The target is RPC9, a subunit of DNA-directed RNA polymerase III, from the fungal family Mycosphaerellaceae; the sequence used may be just one domain of it. The site is a mostly helical surface mixing charged, polar and hydrophobic side chains.

Target sequence: MRMLDRTERELASEKYPYTKNPSAYSGDARKSAFQAFVLEAENVIQDALQDEWREKLQGMSREQIDKEFEPVQEMKCLTEPEMLMLYNHAPQCVEMLQPMIENCEERFTAEEQQMLVDVVVRVLRPDEVPSEG

The binder is a 115-residue nanobody, numbered sequentially along its chain rather than by an antibody scheme.

Starting sequence: QVQLVESGGGLVQAGGSLRLSCAASGFTDPINAMYWYRQAPGKEREWVAAIIWNRDKTEYADSVKGRFTISRDNAKNTVYLQMNSLKPEDTAVYYCYVYKGGPYWGQGTQVTVSA

The two are predicted to dock like this:
Amino acid sequence: MRMLDRTERELASEKYPYTKNPSAYSGDARKSAFQAFVLEAENVIQDALQDEWREKLQGMSREQIDKEFEPVQEMKCLTEPEMLMLYNHAPQCVEMLQPMIENCEERFTAEEQQMLVDVVVRVLRPDEVPSEG
Amino acid sequence: QVQLVESGGGLVQAGGSLRLSCAASGFTDPINAMYWYRQAPGKEREWVAAIIWNRDKTEYADSVKGRFTISRDNAKNTVYLQMNSLKPEDTAVYYCYVYKGGPYWGQGTQVTVSA
């Protein structure tokens, strides 16, 4: 199976139920690893973003949050095809990661890109040298 | 110093229940999520459940959905895993995990489910 048969995977995945429910993928072991990867990647990026913005958010109104913070959160959400690319290719460095994410350098800082690589290694390559933070 | 401490493991008969706790201490910034993983002898560590409270979200692996419930004490950095209808295949060391500026793992607590 070619990992880049985007048409078939996109019909099954883009903005469809299982970008919202990763457990819809078949195969118990692959399903659990993919679920963990999706949750960890999202958590790592959103945790860092929320920590960066924590003091600002405490002083912001709902309207300010909707206008200023939510667009930044959305920009940093990986699409399901991007998640599948990272899962299937398991990049070990930022240079390998970048072409798998649309507009990667505009959406993610160098630090955030490295954080995504660290999640890939931790979750998808458990027998390799782990990152420590 | 950062610590994650699991407790509540033990020996229980199939069909029984256990409640695991994970207490987090020493973190300078607020924790937004906690995860439970488990590792059975001879197997890779696998994800079990997650709670992400800054997004009001809980998720479960299919193998435990409907039987396990993850929850949090609002006043503490403590997370619970209520495990009901336990099966022998749930036998494992259960680890809590937090990501906050880096990965943190607890020491693990043994759960043994006898037939």
């Amino acid at each position: 199976m070619r990992m880049l048969d985007r048409t078939e995977r996109e019909l099954a995945s883009e903005k469809y139920p299982y970008t919202k429910n990763p457990s819809a993928y078949s195969g118990d072991a692959r399903k659990s690893a993919f679920q963990a990867f999706v949750l960890e990647a999202e958590n790592v990026i959103q945790d860092a973003l929320q920590d960066e913005w924590r003091e600002k958010l405490q002083g912001m109104s709902r309207e300010q949050i909707d206008k200023e913070f939510e667009p930044v959160q959305e920009m940093k959400c990986l699409t399901e095809p991007e998640m599948l690319m990272l899962y299937n290719h398991a990049p070990q460095c930022v240079e390998m990661l970048q072409p798998m994410i649309e507009n990667c350098e505009e959406r993610f800082t160098a630090e955030e890109q490295q954080m995504l690589v660290d999640v890939v290694v931790r979750v998808l390559r458990p027998d390799e040298v782990p990152s420590e933070g | 110093q950062v610590q994650l401490v699991e407790s509540g493991g033990g020996l229980v008969q199939a069909g029984g229940s256990l409640r695991l706790s994970c207490a987090a201490s020493g973190f300078t910034d607020p924790i937004n999520a906690m995860y439970w993983y488990r590792q059975a002898p001879g197997k890779e560590r696998e994800w079990v459940a997650a709670i992400i409270w800054n997004r009001d979200k809980t998720e479960y692996a299919d193998s435990v959905k409907g039987r396990f419930t993850i929850s949090r004490d609002n006043a503490k950095n403590t997370v619970y895993l209520q495990m009901n209808s336990l099966k022998p295949e749930d036998t494992a060391v259960y680890y809590c995990y937090v990501y906050k500026g880096g990965p943190y793992w607890g020491q693990g607590t043994q759960v043994t489910v006898s037939a």

Every structure and effect here comes from comparing predicted complexes, and none is measured. Each step makes substitutions in the parent sequence, the best design so far.

Step 1. The starting nanobody has no reliable placement on the target, so its CDR2 residue Ala50 has no assignable contacts. What does A50Y do?

Result: The variant underperforms in silico and is dropped. It has no reliable placement either, so contacts cannot explain the difference.

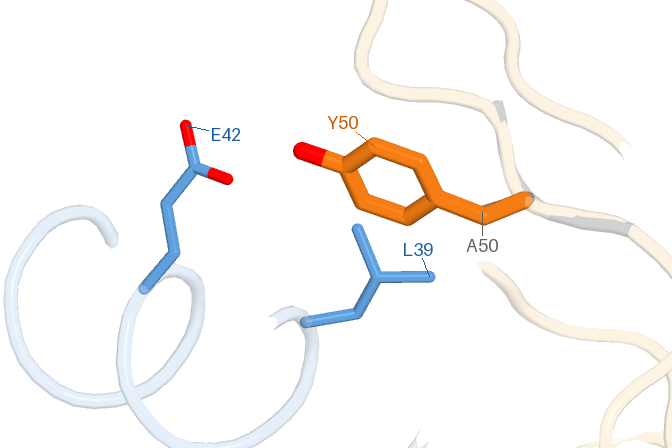
A50Y near target Leu39 and Glu42, with the old side chain in gray, the new one in orange and target residues in blue. Each close-up shows one of several predicted models, with close polar atoms joined by dashes; a bond that most other predictions lack is treated as absent in the text.

Step 2. Asn32, in the binder's CDR1, likewise has no defined partner. How does N32Y fare?

Result: The calculation favors it, and it becomes the parent sequence. The nanobody now takes a defined position, with Tyr32 against target Asn43, Gln46 and Gln50. A broad ring with a polar tip plausibly suits these amide side chains, covering more of them than asparagine can.

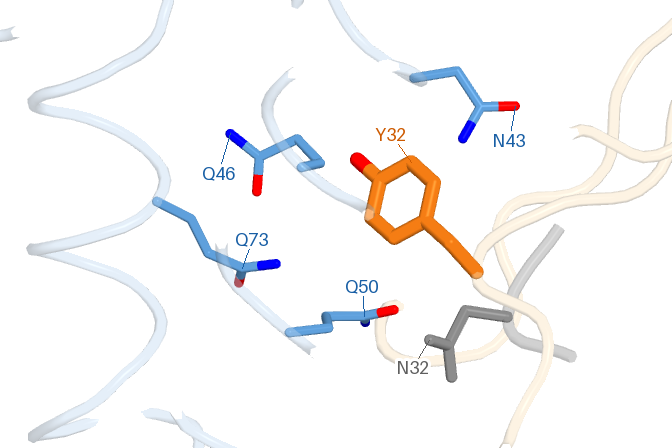
N32Y with target Asn43, Gln46, Gln50 and Gln73.

Step 3. Binder Glu59, in CDR2, rests on target Met1 and hydrogen-bonds to its backbone. What follows from E59D?

Result: The modelled interaction gets much weaker, and the parent stays. The complex loses its defined arrangement. Aspartate keeps the charge but is one methylene shorter, which suggests that reach matters here.

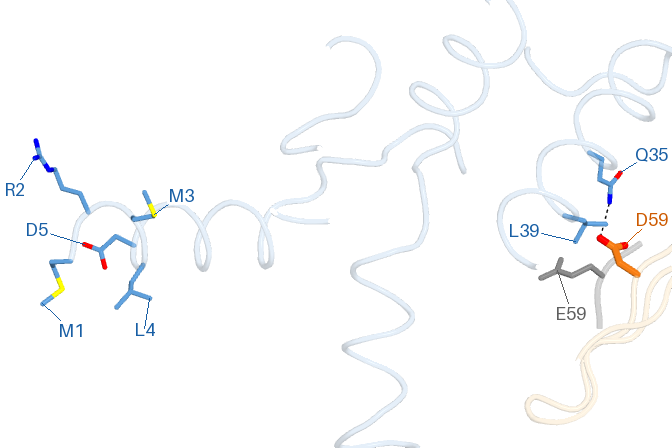
E59D with target Met1 to Asp5, Gln35 and Leu39.

Step 4. Binder Ala50 grazes target Leu39, while the backbone of Gly101, in CDR3, hydrogen-bonds to target Asp47. What is the effect of A50F/G101T?

Result: The pair is strongly disfavored and is discarded. The model no longer places the binder with confidence. Phenylalanine may crowd a tight spot, or threonine may disturb a backbone shape that glycine allows; the step cannot separate these possibilities.

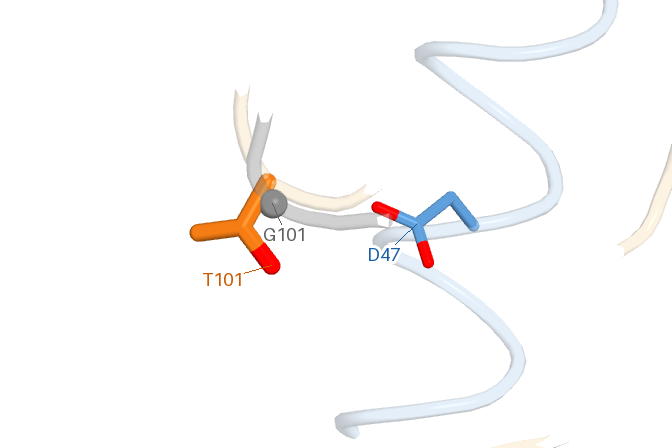
G101T with target Asp47.

Step 5. In the binder's CDR2, Lys57 brushes target Met1 and Arg2, and Thr58 has no lasting partner. How does K57F/T58M compare with the parent?

Result: It is predicted to bind more weakly and is not kept. Its position on the target becomes uncertain. Both substitutions make the loop more hydrophobic, but the sparse original contacts do not explain the loss.

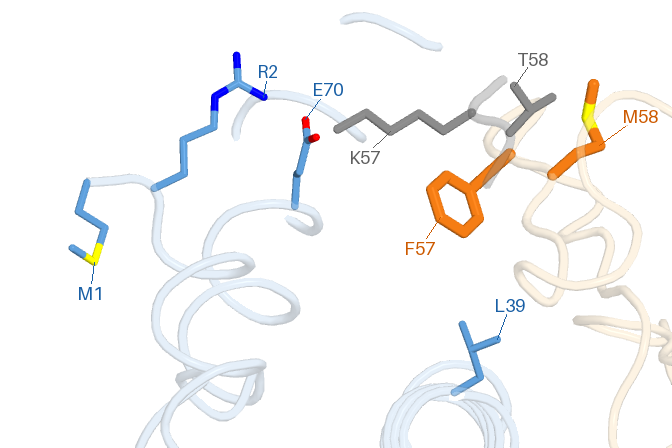
K57F/T58M with target Met1, Arg2, Leu39 and Glu70.

Step 6. Binder Tyr32 lies on target Asn43, Gln46 and Gln50, and Lys57 sits lightly against Met1 and Arg2. What happens with Y32T/K57Y?

Result: The variant underperforms in silico, leaving the parent unchanged. Thr32 only skims target Asn43, while Tyr57 settles on Leu39 as the binder shifts. Binder Tyr37 gains contact with target Pro17, Tyr99 hydrogen-bonds to Arg6, and Asp29 leaves the like-charged Asp51. However, binder Tyr35 comes off target Leu39 and Trp47 off Gln35. Losing the ring at 32 is a plausible cause, though it is not isolated.

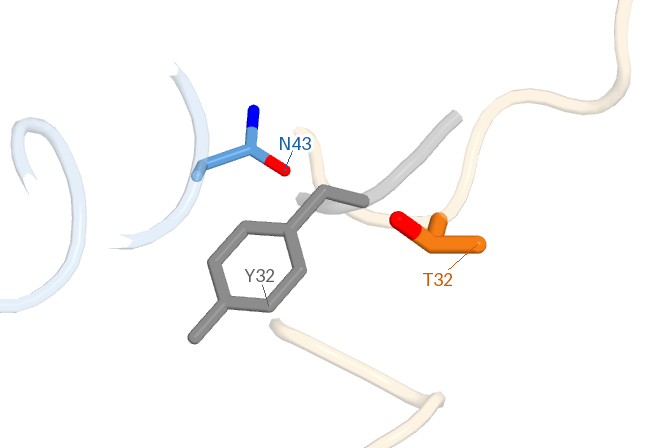
Y32T with target Asn43.

Step 7. Binder Tyr35, in CDR1, presses on target Leu39 and Asn43 and hydrogen-bonds to the latter; Pro103, in CDR3, makes no consistent contact. What does Y35R/P103A do?

Result: The modelled interaction gets stronger, and both substitutions enter the parent sequence. Arg35 preserves the tyrosine's packing and hydrogen bond, and Ala103 remains off the target. The binder shifts, taking its Tyr32 away from target Gln50. Arginine's positive charge may suit the nearby target Glu40, but removing proline could also help by changing the loop, so neither earns sole credit.

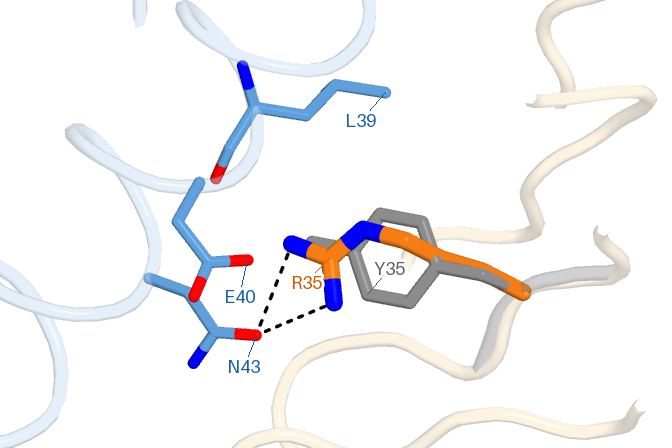
Y35R with target Leu39, Glu40 and Asn43.

Step 8. Binder Tyr99, in CDR3, lies across target Val44 and Asp47. What comes of Y99L?

Result: The variant is predicted to bind far more weakly and is set aside. No dependable arrangement remains. Hydrophobicity alone seems insufficient: tyrosine's flat ring and polar tip probably fit a patch where a valine adjoins an acid better than branched leucine does.

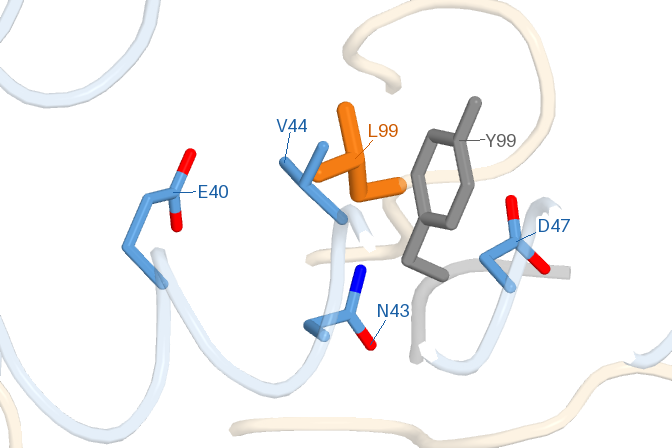
Y99L with target Glu40, Asn43, Val44 and Asp47.

Step 9. Binder Glu59 now only grazes target Leu39, and Tyr99 still covers Val44 and Asp47. How does E59V/Y99R fare?

Result: The calculation strongly disfavors it, so the parent stands. The binder again has no settled position. Arginine might seem a natural partner for target Asp47, but it lacks the ring, as leucine does. The shorter side chain at 59 may contribute too.

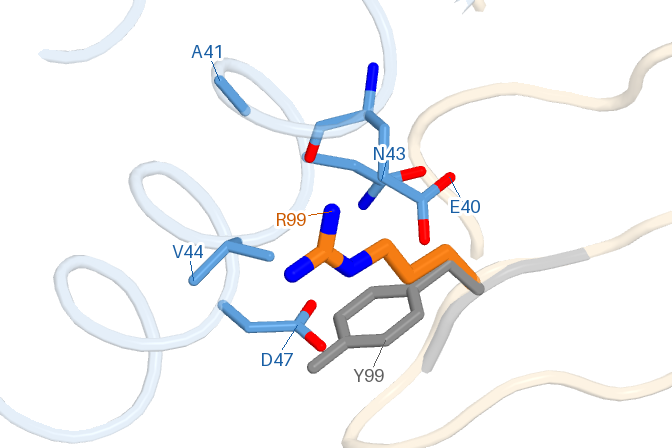
Y99R with target Glu40, Ala41, Asn43, Val44 and Asp47.

Step 10. Binder Tyr32 now hydrogen-bonds to target Glu42 and packs against Glu42, Asn43 and Gln46. Ile52, in CDR2, just reaches target Leu39. What is the effect of Y32W/I52E?

Result: The pair underperforms by a wide margin in silico and is dropped. The nanobody docks differently, with Trp32 on target Gln46, Asp47 and Gln50 and hydrogen-bonded to Asp47, and Glu52 faintly touching Arg2, Gln50 and Gln73. Tryptophan lacks the hydroxyl that likely engages Glu42, and glutamate is a poor match for Leu39, so either could displace the binder.

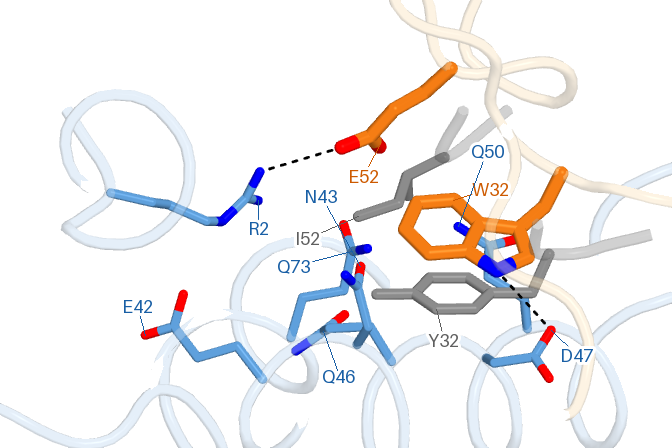
Y32W/I52E with target Arg2, Glu42, Asn43, Gln46, Asp47, Gln50 and Gln73.

Step 11. Binder Ala33, in CDR1, makes a glancing contact with target Asn43. What does A33I do?

Result: Predicted binding is essentially unchanged, and the parent is retained. Ile33 sits more fully on Asn43, and the binder shifts. There appears to be room, but extra hydrocarbon against a polar amide may offer little.

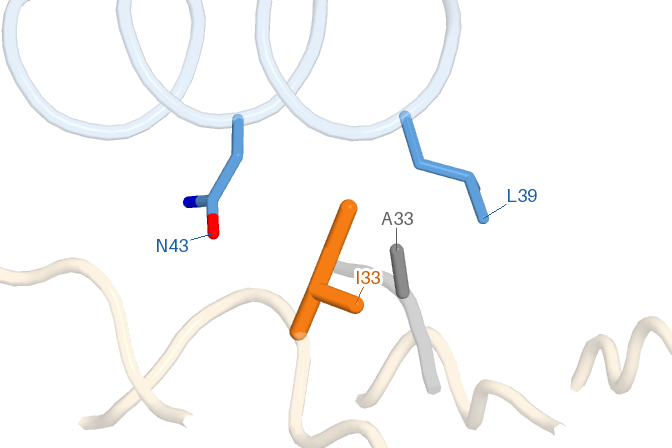
A33I with target Leu39 and Asn43.

Step 12. Binder Gly102, in CDR3, has no regular contact with the target. What follows from G102R?

Result: The modelled interaction gets much weaker, and the substitution is rejected. Arg102 finds no partner either, but the binder moves and its Tyr97 loses its packing on target Glu40. The effect is probably indirect, with glycine permitting a loop shape that positions its neighbors.

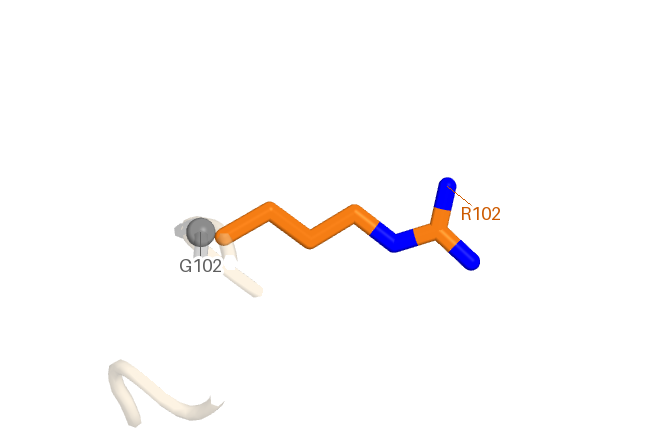
G102R, with no target residue close enough to be drawn.

Step 13. Binder Arg35 packs on target Leu39 and Asn43 and hydrogen-bonds to Asn43, while Tyr99 meets Val44 and Asp47. How does R35L/Y99V compare?

Result: It is strongly disfavored by the calculation and is not carried forward. Leu35 keeps only target Leu39, and Val99 lands on Glu40. In the shifted complex, binder Trp47 leaves target Leu39, Asp62 loses its salt bridge to Lys31, and Tyr97 loses its hydrogen bond to Glu40. Leucine cannot hydrogen-bond through its side chain, but losing the ring at 99 might suffice, given step 8.

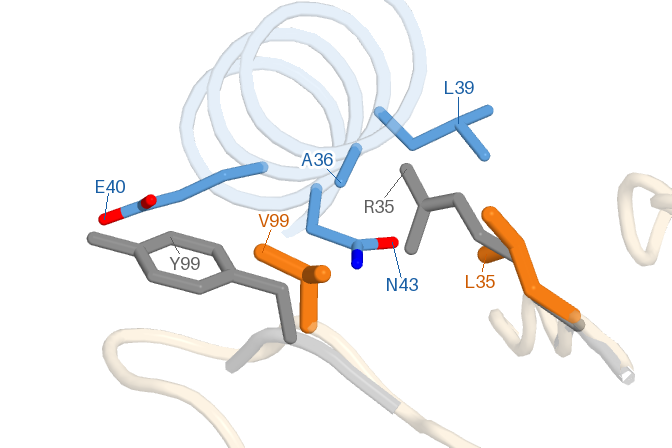
R35L/Y99V with target Ala36, Leu39, Glu40 and Asn43.

Step 14. Binder Tyr32 engages target Glu42, Asn43 and Gln46, and Glu59 brushes Leu39. What happens with Y32G/E59D?

Result: Much weaker binding is predicted, and the parent stays. The binder cannot be placed reliably. Glycine removes the ring and its hydrogen bond, but E59D is costly by itself in step 3, so the loss cannot be assigned to position 32 alone.

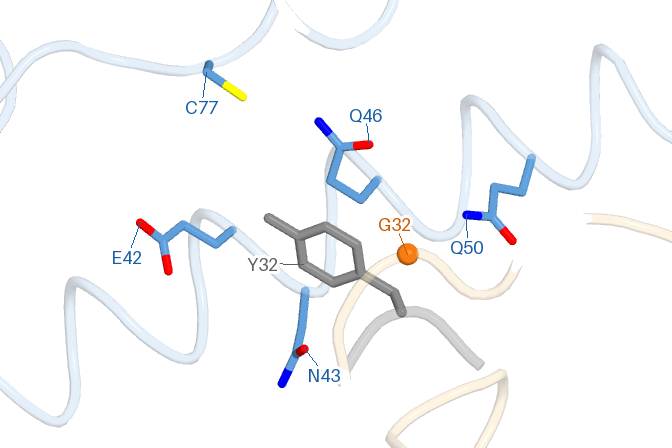
Y32G with target Glu42, Asn43, Gln46, Gln50 and Cys77.

Step 15. In the binder's CDR2, Trp53 has no persistent partner and Asn54 skims target Gln73. What is the effect of W53I/N54G?

Result: The variant outperforms the parent in silico and replaces it. Ile53 remains off the target, and Gly54 lightly touches target Gln50. The binder shifts, and its Asp62 is no longer close to target Asp28. Relief of that repulsion or a more pliable loop may help, but the direct contacts explain little.

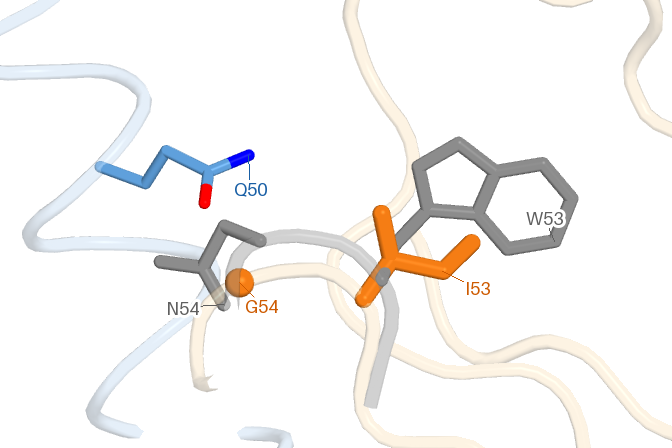
W53I/N54G with target Gln50.

The best design overall comes from step 15 and carries N32Y/Y35R/W53I/N54G/P103A. It is predicted to bind far more tightly than the start, although confidence in its modelled interface is only moderate.

Final sequence: QVQLVESGGGLVQAGGSLRLSCAASGFTDPIYAMRWYRQAPGKEREWVAAIIIGRDKTEYADSVKGRFTISRDNAKNTVYLQMNSLKPEDTAVYYCYVYKGGAYWGQGTQVTVSA

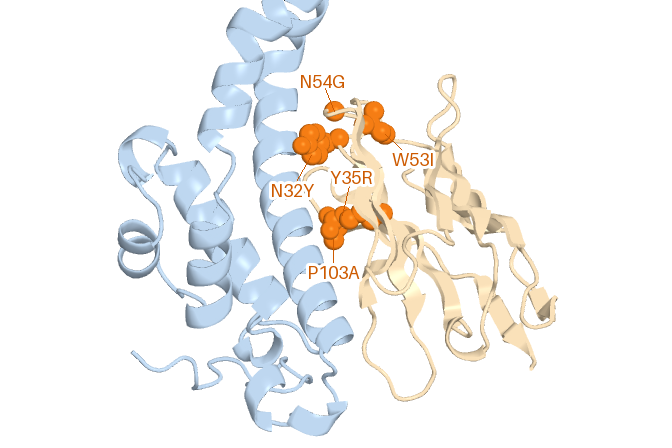
The whole final complex, with the target in pale blue, the binder in pale orange and side chains that differ from the start as orange spheres.

The predictions favor a binder that covers the target's helical face around Leu39, Asn43 and Asp47 with side chains able both to pack and to make polar contacts. In the final model, binder Tyr32 lies on target Asn43, Gln46 and Asp47 and hydrogen-bonds to Glu42, while Tyr99 covers Asn43, Val44 and Asp47. Binder Arg35 spans target Leu39, Glu40 and Asn43, with a salt bridge to Glu40 and a hydrogen bond to Asn43. Binder Tyr97 also hydrogen-bonds to Glu40. Hydrophobic contact comes from binder Ala50 on target Leu39 and framework Trp47 on Gln35, Ala36 and Leu39.

Complementary charges surround this core, although no step tests them directly. Binder Lys100 pairs with target Asp47 and Asp51, Arg55 with Glu74, Asp62 with Lys31, and Asp29 with Arg54, despite lying near Asp51. The binder's backbone hydrogen-bonds to target Gln50 at Pro30 and to Asp47 at Gly101.

The calculations favor keeping tyrosine at binder positions 32 and 99, a long hydrogen-bonding side chain at 35, glutamate at 59 and glycine at 102. They disfavor aromatic bulk at 50 and, on evidence from paired substitutions only, an aromatic at 57, an acid at 52 or threonine at 101. Added contact alone, as at 33, brings no predicted gain.